Mutating an antibody Fv against ribosomal protein eS17

An arginine on a loop near the start of the target chain points into a cluster of aspartates on the starting antibody. The target is small ribosomal subunit protein eS17 from Thermoplasmata, and the site continues across helices bearing charged and hydrophobic side chains to a loop with an asparagine. All structures and binding effects here are computed with a model, not measured.

Target sequence: MGNVRPTYIKRMAIKLVEQLPEQFSDDFNANKRAIEEYTNIDSKIMRNRIAGYISKILEDKKGKNETPEEN

Starting Fv: VH: EVQLQESGAELVRPGTSVKMSCKAAGYTFTKYGMGWVKQRPGHGLEWIGDILPLIGRINYNEKFKGKATLTADTSSSTAYMQLSSLTSEDSALYYCARALGFPIFVFDYWGQGTLVTVSA VL: DIVMTQSPASLSASVGETVTITCRASENIDDDLTWYQQKQGKSPQLLVYNADDLFEGVPSRFSGSGSGTQFSLKINSLQPEDFGSYYCQHDDLYSLTFGTGTKLEIK

Predicted starting complex, target first:
């Protein structure tokens, strides 16, 4: 399975959130299960790291919903 | 071992449609994306689109929207591509390719290609 | 969309020589660059991903390097089986772009 660099983990997490937005949330354990369901990632350590980064991405998006845009 | 077996060569007339297949073996079909790539002599490789078979999510190259239609049948582990309104510019070799490291960003296994020839 | 331009378009080299093929992206793509080899009459094969990660089974005489907009594929001590076409590729979020290709001919 390829390189486990931090940039690879981040890139995988970003692509998963953008390509499967309805399958992921800020819930770490739910994200772990979604990665098992929808990906070929066979390393538990890699799945945990990706799930953690997905959770952070989506947590940060929640924090940016302070001022809704008009129209 | 991973195998992608594409359907046989097609000789077709302009204005018609063609549907080709890519049968996967040796891996869990729903765990990988499947991409499609066009190759014409002198034009290199051109990405057409890809599909995530488990949920049917599809990304198309804008150039091929309306030309190509991607589908997949998880029960037979087979991906399909239909090309519509064929012209001579659609004459090419068409590959299916499995995406390594879902979601789709590199292709680790390729089919042998389906040759499509469009002639009047 | 991002344009991937390879150079040279073709080159000839002798067995045992070392060659370098380059790929230029029209904007920064960090290290998200993949290399494929296509031997005459065959399907493409994955060589390198993430700019410098060798795919399993690829001989160590192949190496990738670069980041940002400039990338290279180096082939040390060319073998007869190395001739063919080489393509770089970038995977954008919803699309893929192949480079223009480099044809390597062995003298």
């Amino acid at each position: 399975m390829g390189n486990v660099r931090p940039t690879y983990i981040k890139r995988m997490a970003i692509k998963l959130v953008e390509q499967l937005p309805e399958q992921f949330s800020d819930d770490f354990n739910a994200n772990k299960r979604a990665i098992e369901e929808y990906t070929n990632i066979d390393s538990k350590i890699m799945r945990n790291r990706i799930a953690g980064y997905i959770s952070k991405i989506l947590e940060d998006k929640k924090g940016k919903n302070e001022t809704p845009e008009e129209n | 071992e991973v195998q992608l077996q594409e359907s046989g060569a097609e000789l077709v007339r302009p204005g018609t449609s063609v549907k080709m297949s890519c049968k996967a073996a040796g891996y869990t079909f729903t765990k990988y994306g499947m991409g499609w790539v066009k190759q014409r002599p002198g034009h290199g490789l051109e990405w057409i689109g890809d599909i995530l078979p488990l949920i049917g999510r599809i990304n198309y190259n804008e150039k091929f929207k309306g030309k190509a239609t991607l589908t997949a049948d998880t029960s037979s582990s087979t991906a399909y591509m239909q090309l519509s309104s064929l012209t001579s510019e659609d004459s090419a070799l068409y590959y299916c390719a499995r995406a390594l490291g879902f979601p789709i960003f590199v292709f680790d296994y390729w089919g042998q290609g389906t040759l499509v020839t469009v002639s009047a | 969309d991002i344009v991937m331009t390879q150079s040279p378009a073709s080159l000839s080299a002798s067995v045992g020589e070392t060659v370098t093929i380059t790929c230029r992206a029209s904007e920064n793509i960090d290290d998200d660059l993949t290399w494929y080899q296509q031997k005459q009459g065959k399907s493409p094969q994955l060589l390198v991903y993430n700019a410098d990660d060798l795919f399993e089974g690829v001989p160590s005489r192949f190496s990738g390097s670069g980041s940002g907009t400039q990338f290279s594929l180096k082939i040390n001590s060319l073998q007869p089986e190395d001739f063919g076409s080489y393509y770089c590729q970038h995977d954008d979020l919803y699309s893929l772009t192949f480079g223009t290709g480099t044809k390597l001919e062995i003298k």

HC and LC mark the antibody's heavy and light chains, each numbered sequentially. The parent sequence is the best design so far, and every mutant is made from it and compared with it.

What happens when LC Leu93, in CDR-L3, changes to Val?

Result: The model finds binding about as likely as before. The shorter side chain loses touch with target Lys15 but keeps its contact with target Glu18 and its backbone hydrogen bond to target Gln19. The parent sequence stays.

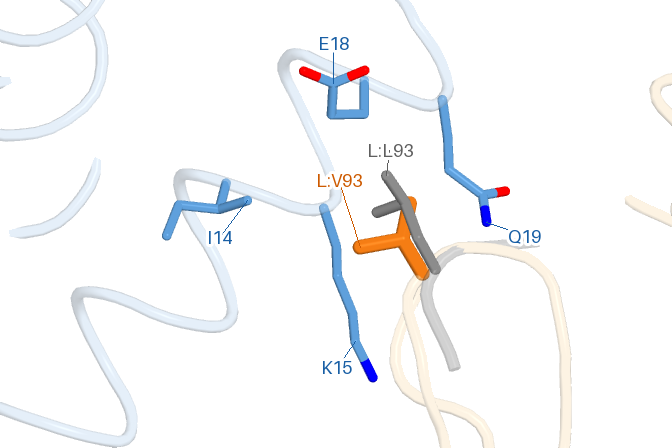
LC Leu93 to Val, with the old side chain gray, the new one orange, and target Ile14, Lys15, Glu18 and Gln19 blue. Only one of the repeated predictions is pictured each time, with dashes for its possible hydrogen bonds; only those that persist from model to model count as bonds in the text.

What does LC Tyr49 to Leu do in the framework?

Result: Predicted binding is essentially unchanged, and Tyr stays. Tyr only grazes target Met1 and Asn3. Leu rests against Met1, while LC Asp53 loses its hydrogen bond to Asn3, perhaps an even trade.

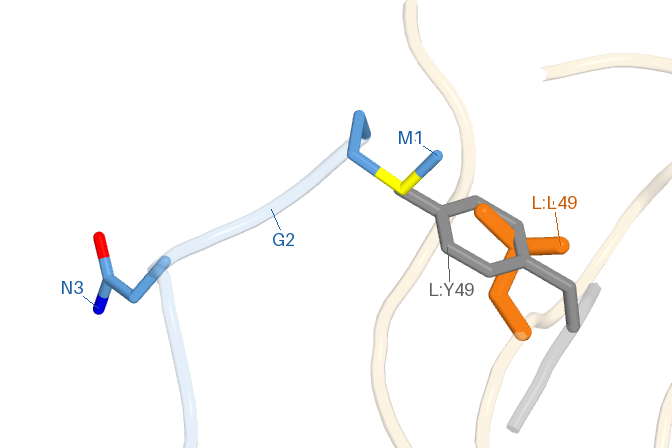
LC Tyr49 to Leu, beside target Met1, Gly2 and Asn3.

How do HC Phe105 to Tyr, in CDR-H3, and LC Tyr94 to Phe, in CDR-L3, fare together?

Result: By the model, this mutant is about as likely to bind as the parent sequence, which is retained. HC residue 105 gives up a faint contact with target Lys15, and LC residue 94 settles closer against target Glu18. Both remain aromatic, one gaining a hydroxyl and the other losing one.

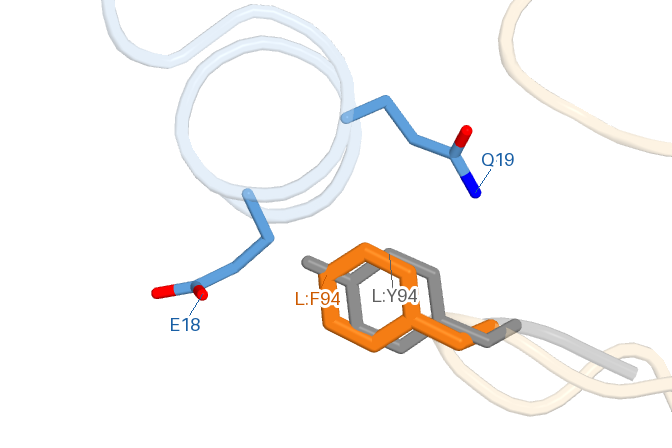
LC Tyr94 to Phe, with target Glu18 and Gln19.

What about HC Phe105 to Gly?

Result: The mutant is more likely to bind, by the model, and becomes the parent sequence. Phe only brushes target Lys15, and Gly has no lasting target contact. Elsewhere, LC Tyr94 meets target Gln19, and HC Lys31 trades hydrogen bonds to the backbone of target Glu37 and Thr39 for one from its own backbone to target Asn40. HC Tyr32 loses its hydrogen bond to Asn40. Removing the ring, which Tyr preserves, may let CDR-H3 settle differently, though the contacts give no clear cause.

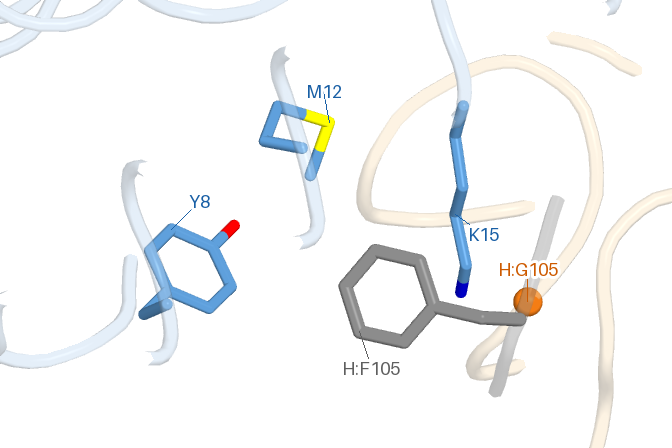
HC Phe105 to Gly, with target Tyr8, Met12 and Lys15.

How does LC Leu93 to Val fare in this parent sequence?

Result: The model now rates binding as more likely, and Val is carried forward. Here Leu touches target Ile14, Lys15 and Glu18. Val releases Ile14 but keeps the others, along with the backbone hydrogen bond to target Gln19. Since the same mutation is neutral with HC Phe105 present, the compact side chain seems to help only in the altered setting.

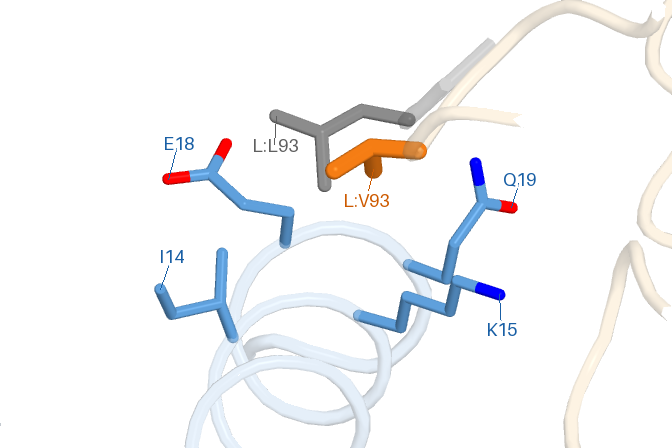
LC Leu93 to Val, facing target Ile14, Lys15, Glu18 and Gln19.

What follows from LC Asp31 to Gly, in CDR-L1, with LC Asp52 to Tyr, in CDR-L2?

Result: Binding is predicted to be less likely, and both mutations are dropped. LC Asp31 forms salt bridges with target Arg5 and Arg11 and a hydrogen bond to target Thr7, whereas Gly scarcely reaches Arg11. LC Tyr52 has no stable contact in place of the bridge to Arg5, and LC Asp53 loses its bridge there too. Taking negative charge away from these arginines is the probable cost, though neither mutation is tested alone.

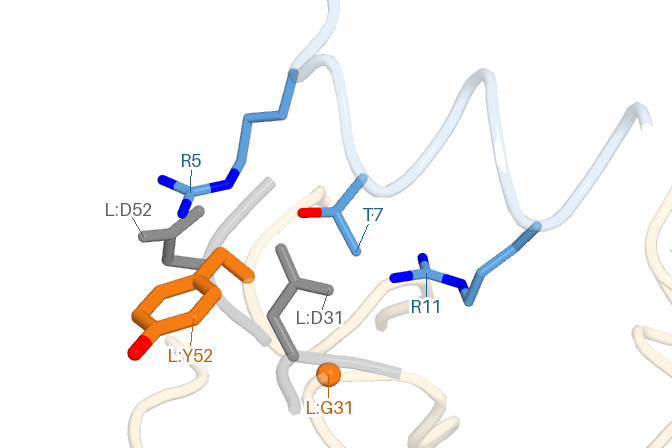
LC Asp31 to Gly and LC Asp52 to Tyr, around target Arg5, Thr7 and Arg11.

What is the effect of HC Tyr32 to Leu, in CDR-H1, with LC Phe55 to Met, in CDR-L2?

Result: This mutant is less likely to bind, by the model, and is set aside. Leu lies against target Asn40 as Tyr does, and LC residue 55 has no persistent target contact in either form. However, HC Lys31 and HC Gly101 lose their backbone hydrogen bonds to Asn40. That may outweigh new contacts from LC Val93 to target Gln19 and from LC Tyr94 to target Glu18.

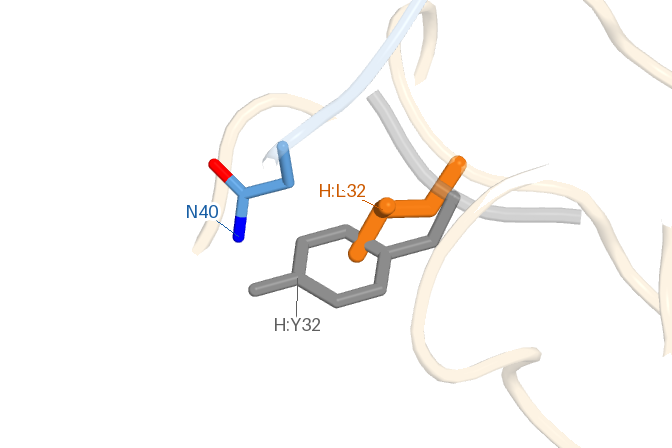
HC Tyr32 to Leu, next to target Asn40.

What do HC Leu100 to Arg and HC Gly101 to Asp do in CDR-H3?

Result: The pair makes binding more likely in the model, and both join the parent sequence. Where Leu only skims target Asn40, Arg bonds to it through its backbone, a role previously held by HC Gly101. Asp adds a side chain that touches and hydrogen-bonds to target Tyr8, and HC Lys31 regains its bond to the backbone of target Thr39. A carboxylate is a good partner for a tyrosine hydroxyl, so reaching Tyr8 while still holding Asn40 plausibly explains the pair's gain.

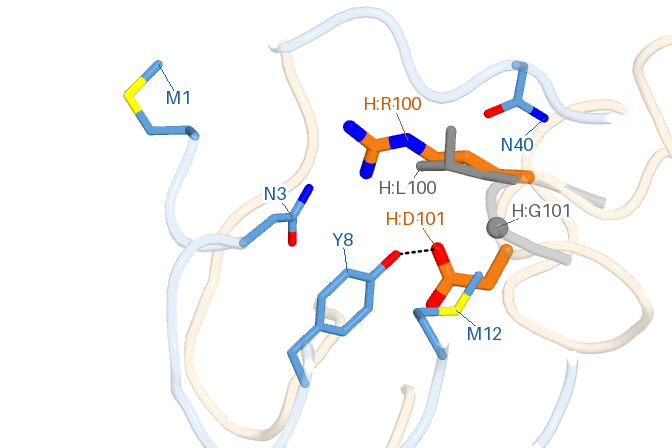
HC Leu100 to Arg and HC Gly101 to Asp, with target Tyr8, Met12 and Asn40 among the residues drawn.

What happens with LC Asp91 to Tyr, in CDR-L3?

Result: The model judges the mutant less likely to bind, so Asp stays. Its salt bridge with target Lys15 gives way to a backbone hydrogen bond, which probably cannot replace the charge pairing. Heavy-chain contacts also shift, with some gained and HC Lys31 losing hold of target Asn40.

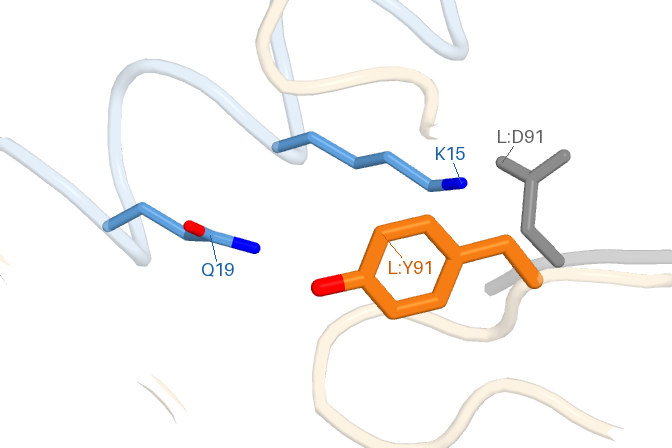
LC Asp91 to Tyr, with target Lys15 and Gln19.

How about LC Val93 to Tyr together with LC Tyr94 to Phe?

Result: The predicted likelihood of binding falls, and neither is kept. LC Tyr93 retains the backbone bond to target Gln19 but leans on target Ile14 and Lys15, leaving target Glu18. LC Phe94 touches Glu18 but has no hydroxyl to bond with it, and loses contact with Gln19. The extra bulk, the missing hydrogen bond or both could be responsible.

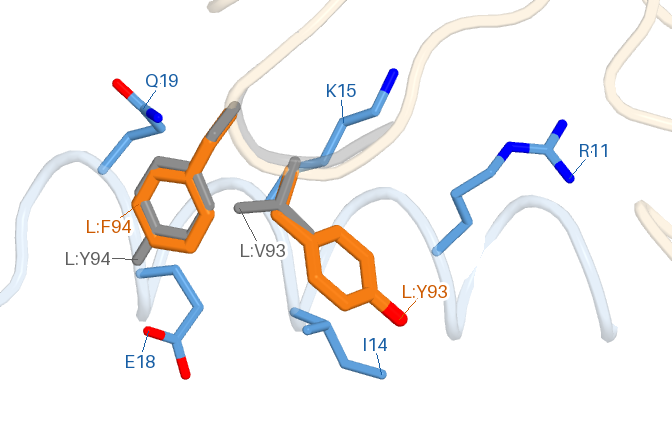
LC Val93 to Tyr and LC Tyr94 to Phe, along target Arg11, Ile14, Lys15, Glu18 and Gln19.

What does LC Asp91 to Trp do?

Result: By the model, this mutant is far less likely to bind, and Asp again stays. Trp lies against target Lys15 and bonds to it through its backbone, but the salt bridge is gone and LC Val93 no longer touches that lysine. As with Tyr, an aromatic ring appears to be a poor substitute for negative charge, and the larger indole may also crowd its neighbors.

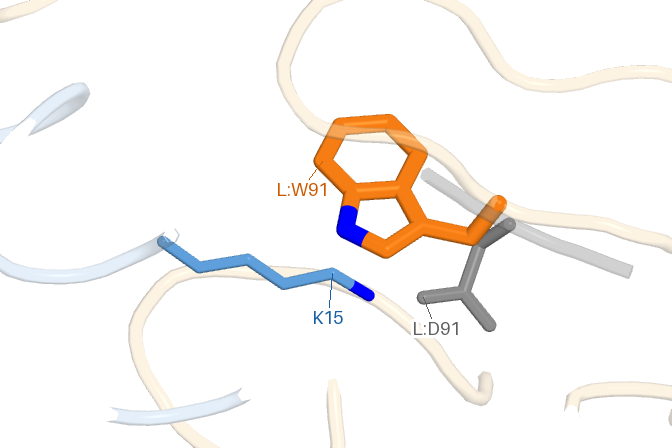
LC Asp91 to Trp, beside target Lys15.

What comes of HC Ala99 to Pro, in CDR-H3?

Result: The model sees little difference, and the parent sequence stands. Ala's slight contact with target Asn40 disappears, as does the backbone bond from HC Lys31 to that residue, while LC Tyr94 gains contact with target Glu18. The loop seems to tolerate proline's restricted backbone here.

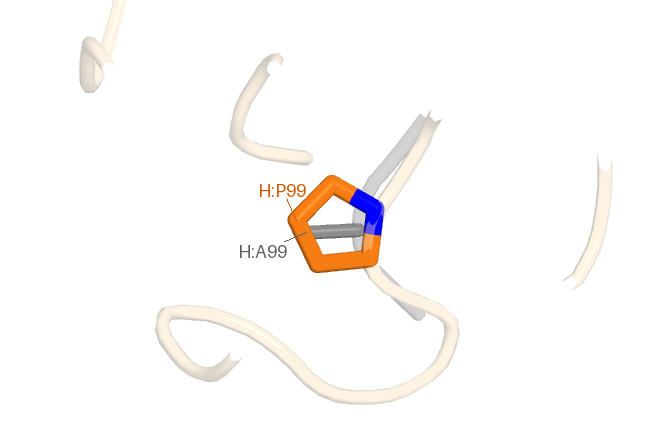
HC Ala99 to Pro, with no target residue near enough to draw.

And LC Tyr49 to Met?

Result: Binding remains about equally likely in the model, and Tyr is retained. It makes only glancing contact with target Met1, Gly2 and Asn3, and the replacement makes none that lasts. Together with the Leu mutant, this suggests that the position contributes little.

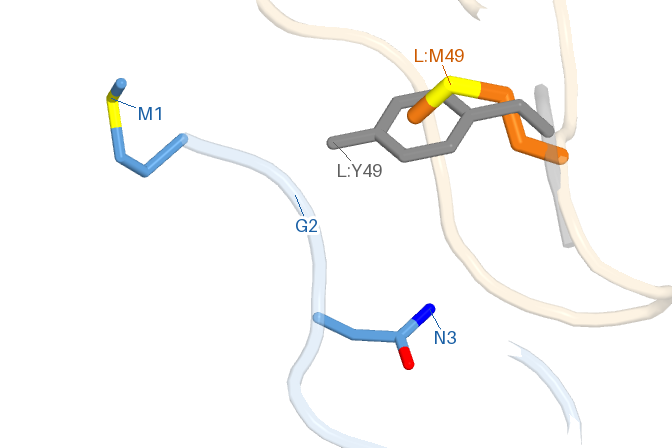
LC Tyr49 to Met, near target Met1, Gly2 and Asn3.

What if HC Ile55 to Leu, in CDR-H2, is combined with LC Val93 to Leu?

Result: The combination is less likely to bind, according to the model, and is dropped. HC Leu55 keeps contact with target Leu20 and Tyr38 and adds target Gln23, while LC Leu93 adds target Ile14 to what Val touches. Wider contact therefore need not mean a better fit. The result agrees with the earlier gain from LC Val93, but the heavy-chain mutation may share the cost.

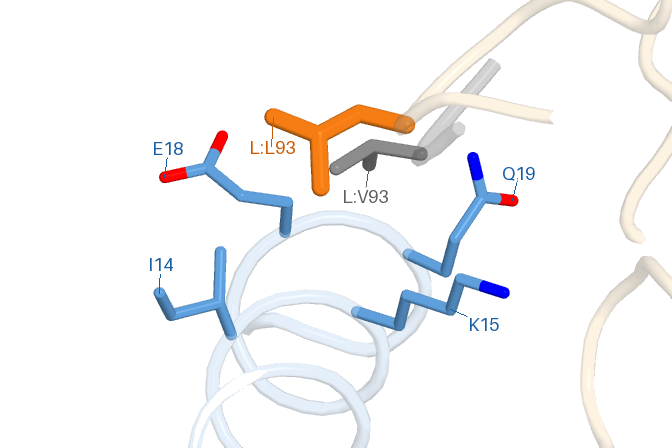
LC Val93 to Leu, with target Ile14, Lys15, Glu18 and Gln19.

How do HC Tyr32 to Pro and HC Ala99 to Pro behave together?

Result: The mutant is more likely to bind, by the model, and both prolines are carried forward. HC Pro32 still rests on target Asn40, and HC Pro99 has no stable target contact. HC Lys31 lets go of Asn40 and the backbone of target Thr39, while HC Asp101 gains a backbone-to-backbone hydrogen bond with Asn40 and touches target Ile41. HC Leu54 also reaches target Glu37. Because HC Pro99 alone is neutral, the gain appears to need HC Pro32, by itself or in partnership, perhaps through reshaping of the neighboring loops.

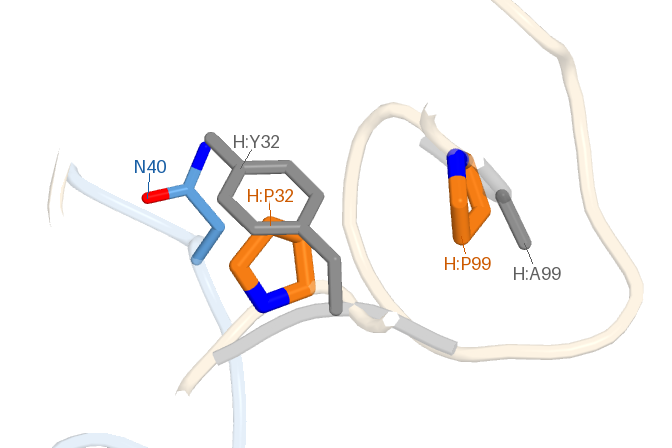
HC Tyr32 to Pro and HC Ala99 to Pro, with target Asn40.

What is the effect of HC Ile104 to Leu, in CDR-H3, with LC Tyr49 to His?

Result: The predicted chance of binding hardly moves, and the parent sequence is kept. HC residue 104 bonds to target Lys15 through its backbone, which Leu supplies just as Ile does. Neither Tyr nor His at LC position 49 holds the target. New contacts from LC Asp31 to target Thr7 and from LC Tyr94 to target Glu18 bring no evident benefit.

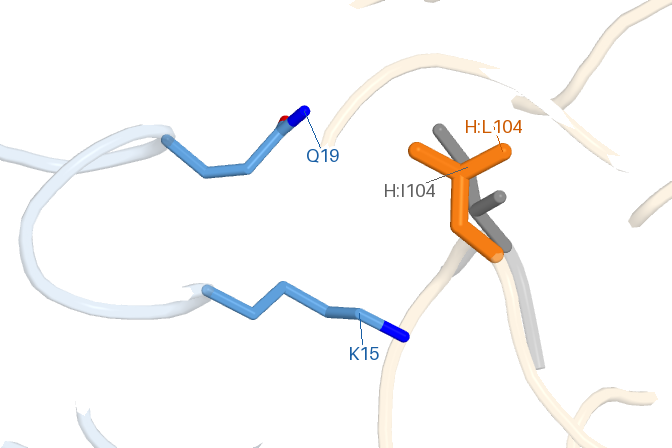
HC Ile104 to Leu, with target Lys15 and Gln19.

What happens with LC Asp31 to Gln and LC Tyr94 to His?

Result: The model makes this mutant less likely to bind, and it is not kept. Neutral Gln hydrogen-bonds to target Arg5 but gives up the salt bridges to target Arg5 and Arg11 and the bond to target Thr7. His bonds to target Glu18 but loses Tyr's contact with target Gln19. Hydrogen bonds from LC Asn50 to Arg11 and from HC Arg57 to Gln19 also go. Lost charge is a likely contributor, although the two mutations cannot be separated.

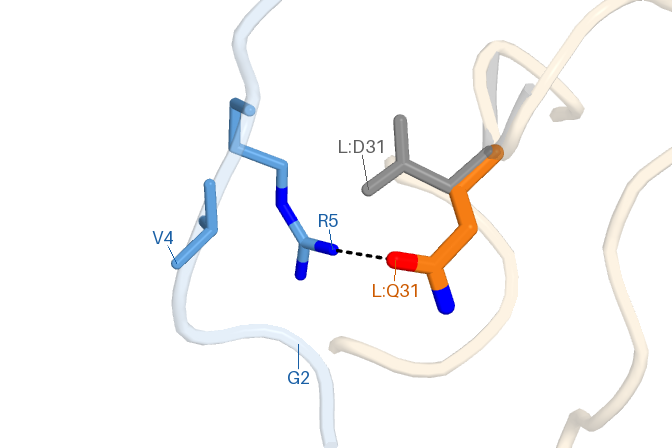
LC Asp31 to Gln, with the old binder laid onto the new pose, near target Gly2, Val4 and Arg5.

The best design overall carries HC Tyr32 to Pro, HC Ala99 to Pro, HC Leu100 to Arg, HC Gly101 to Asp, HC Phe105 to Gly and LC Leu93 to Val. By the model it is far more likely to bind than the starting Fv, and its interface is predicted with confidence.

Final Fv: VH: EVQLQESGAELVRPGTSVKMSCKAAGYTFTKPGMGWVKQRPGHGLEWIGDILPLIGRINYNEKFKGKATLTADTSSSTAYMQLSSLTSEDSALYYCARPRDFPIGVFDYWGQGTLVTVSA VL: DIVMTQSPASLSASVGETVTITCRASENIDDDLTWYQQKQGKSPQLLVYNADDLFEGVPSRFSGSGSGTQFSLKINSLQPEDFGSYYCQHDDVYSLTFGTGTKLEIK

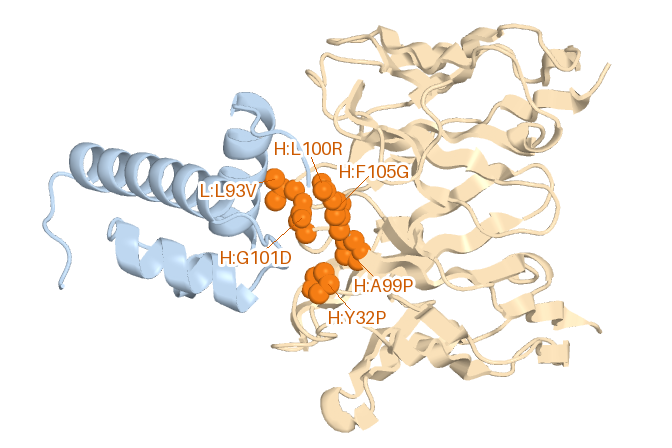
The final complex, with the target pale blue, the binder pale orange and side chains that differ from the start as orange spheres.

What does this target want from a binder?

The predictions favor acidic side chains opposite its basic ones: LC Asp31, Asp32, Asp52 and Asp53 around target Arg5 and Arg11, and LC Asp91 at target Lys15. Beside them, compact LC Val93 and hydrogen-bonding LC Tyr94 suit target Glu18 and Gln19. Hydrophobic contact comes from HC Phe102 against target Met12, Leu16 and Leu20, and from HC Leu54 and Ile55 against target Tyr38, though none of these is tested alone.

The model also favors Gly over Phe at HC position 105, and the HC Pro32 and Pro99 pair. It prefers HC Arg100 with Asp101, whose backbones hold target Asn40 while the aspartate reaches target Tyr8. LC position 49 appears tolerant of varied side chains. The predictions argue against stripping acids from around the target's arginines, against enlarging LC Val93 in the combinations tried, and most clearly against replacing LC Asp91 with a bulky aromatic residue.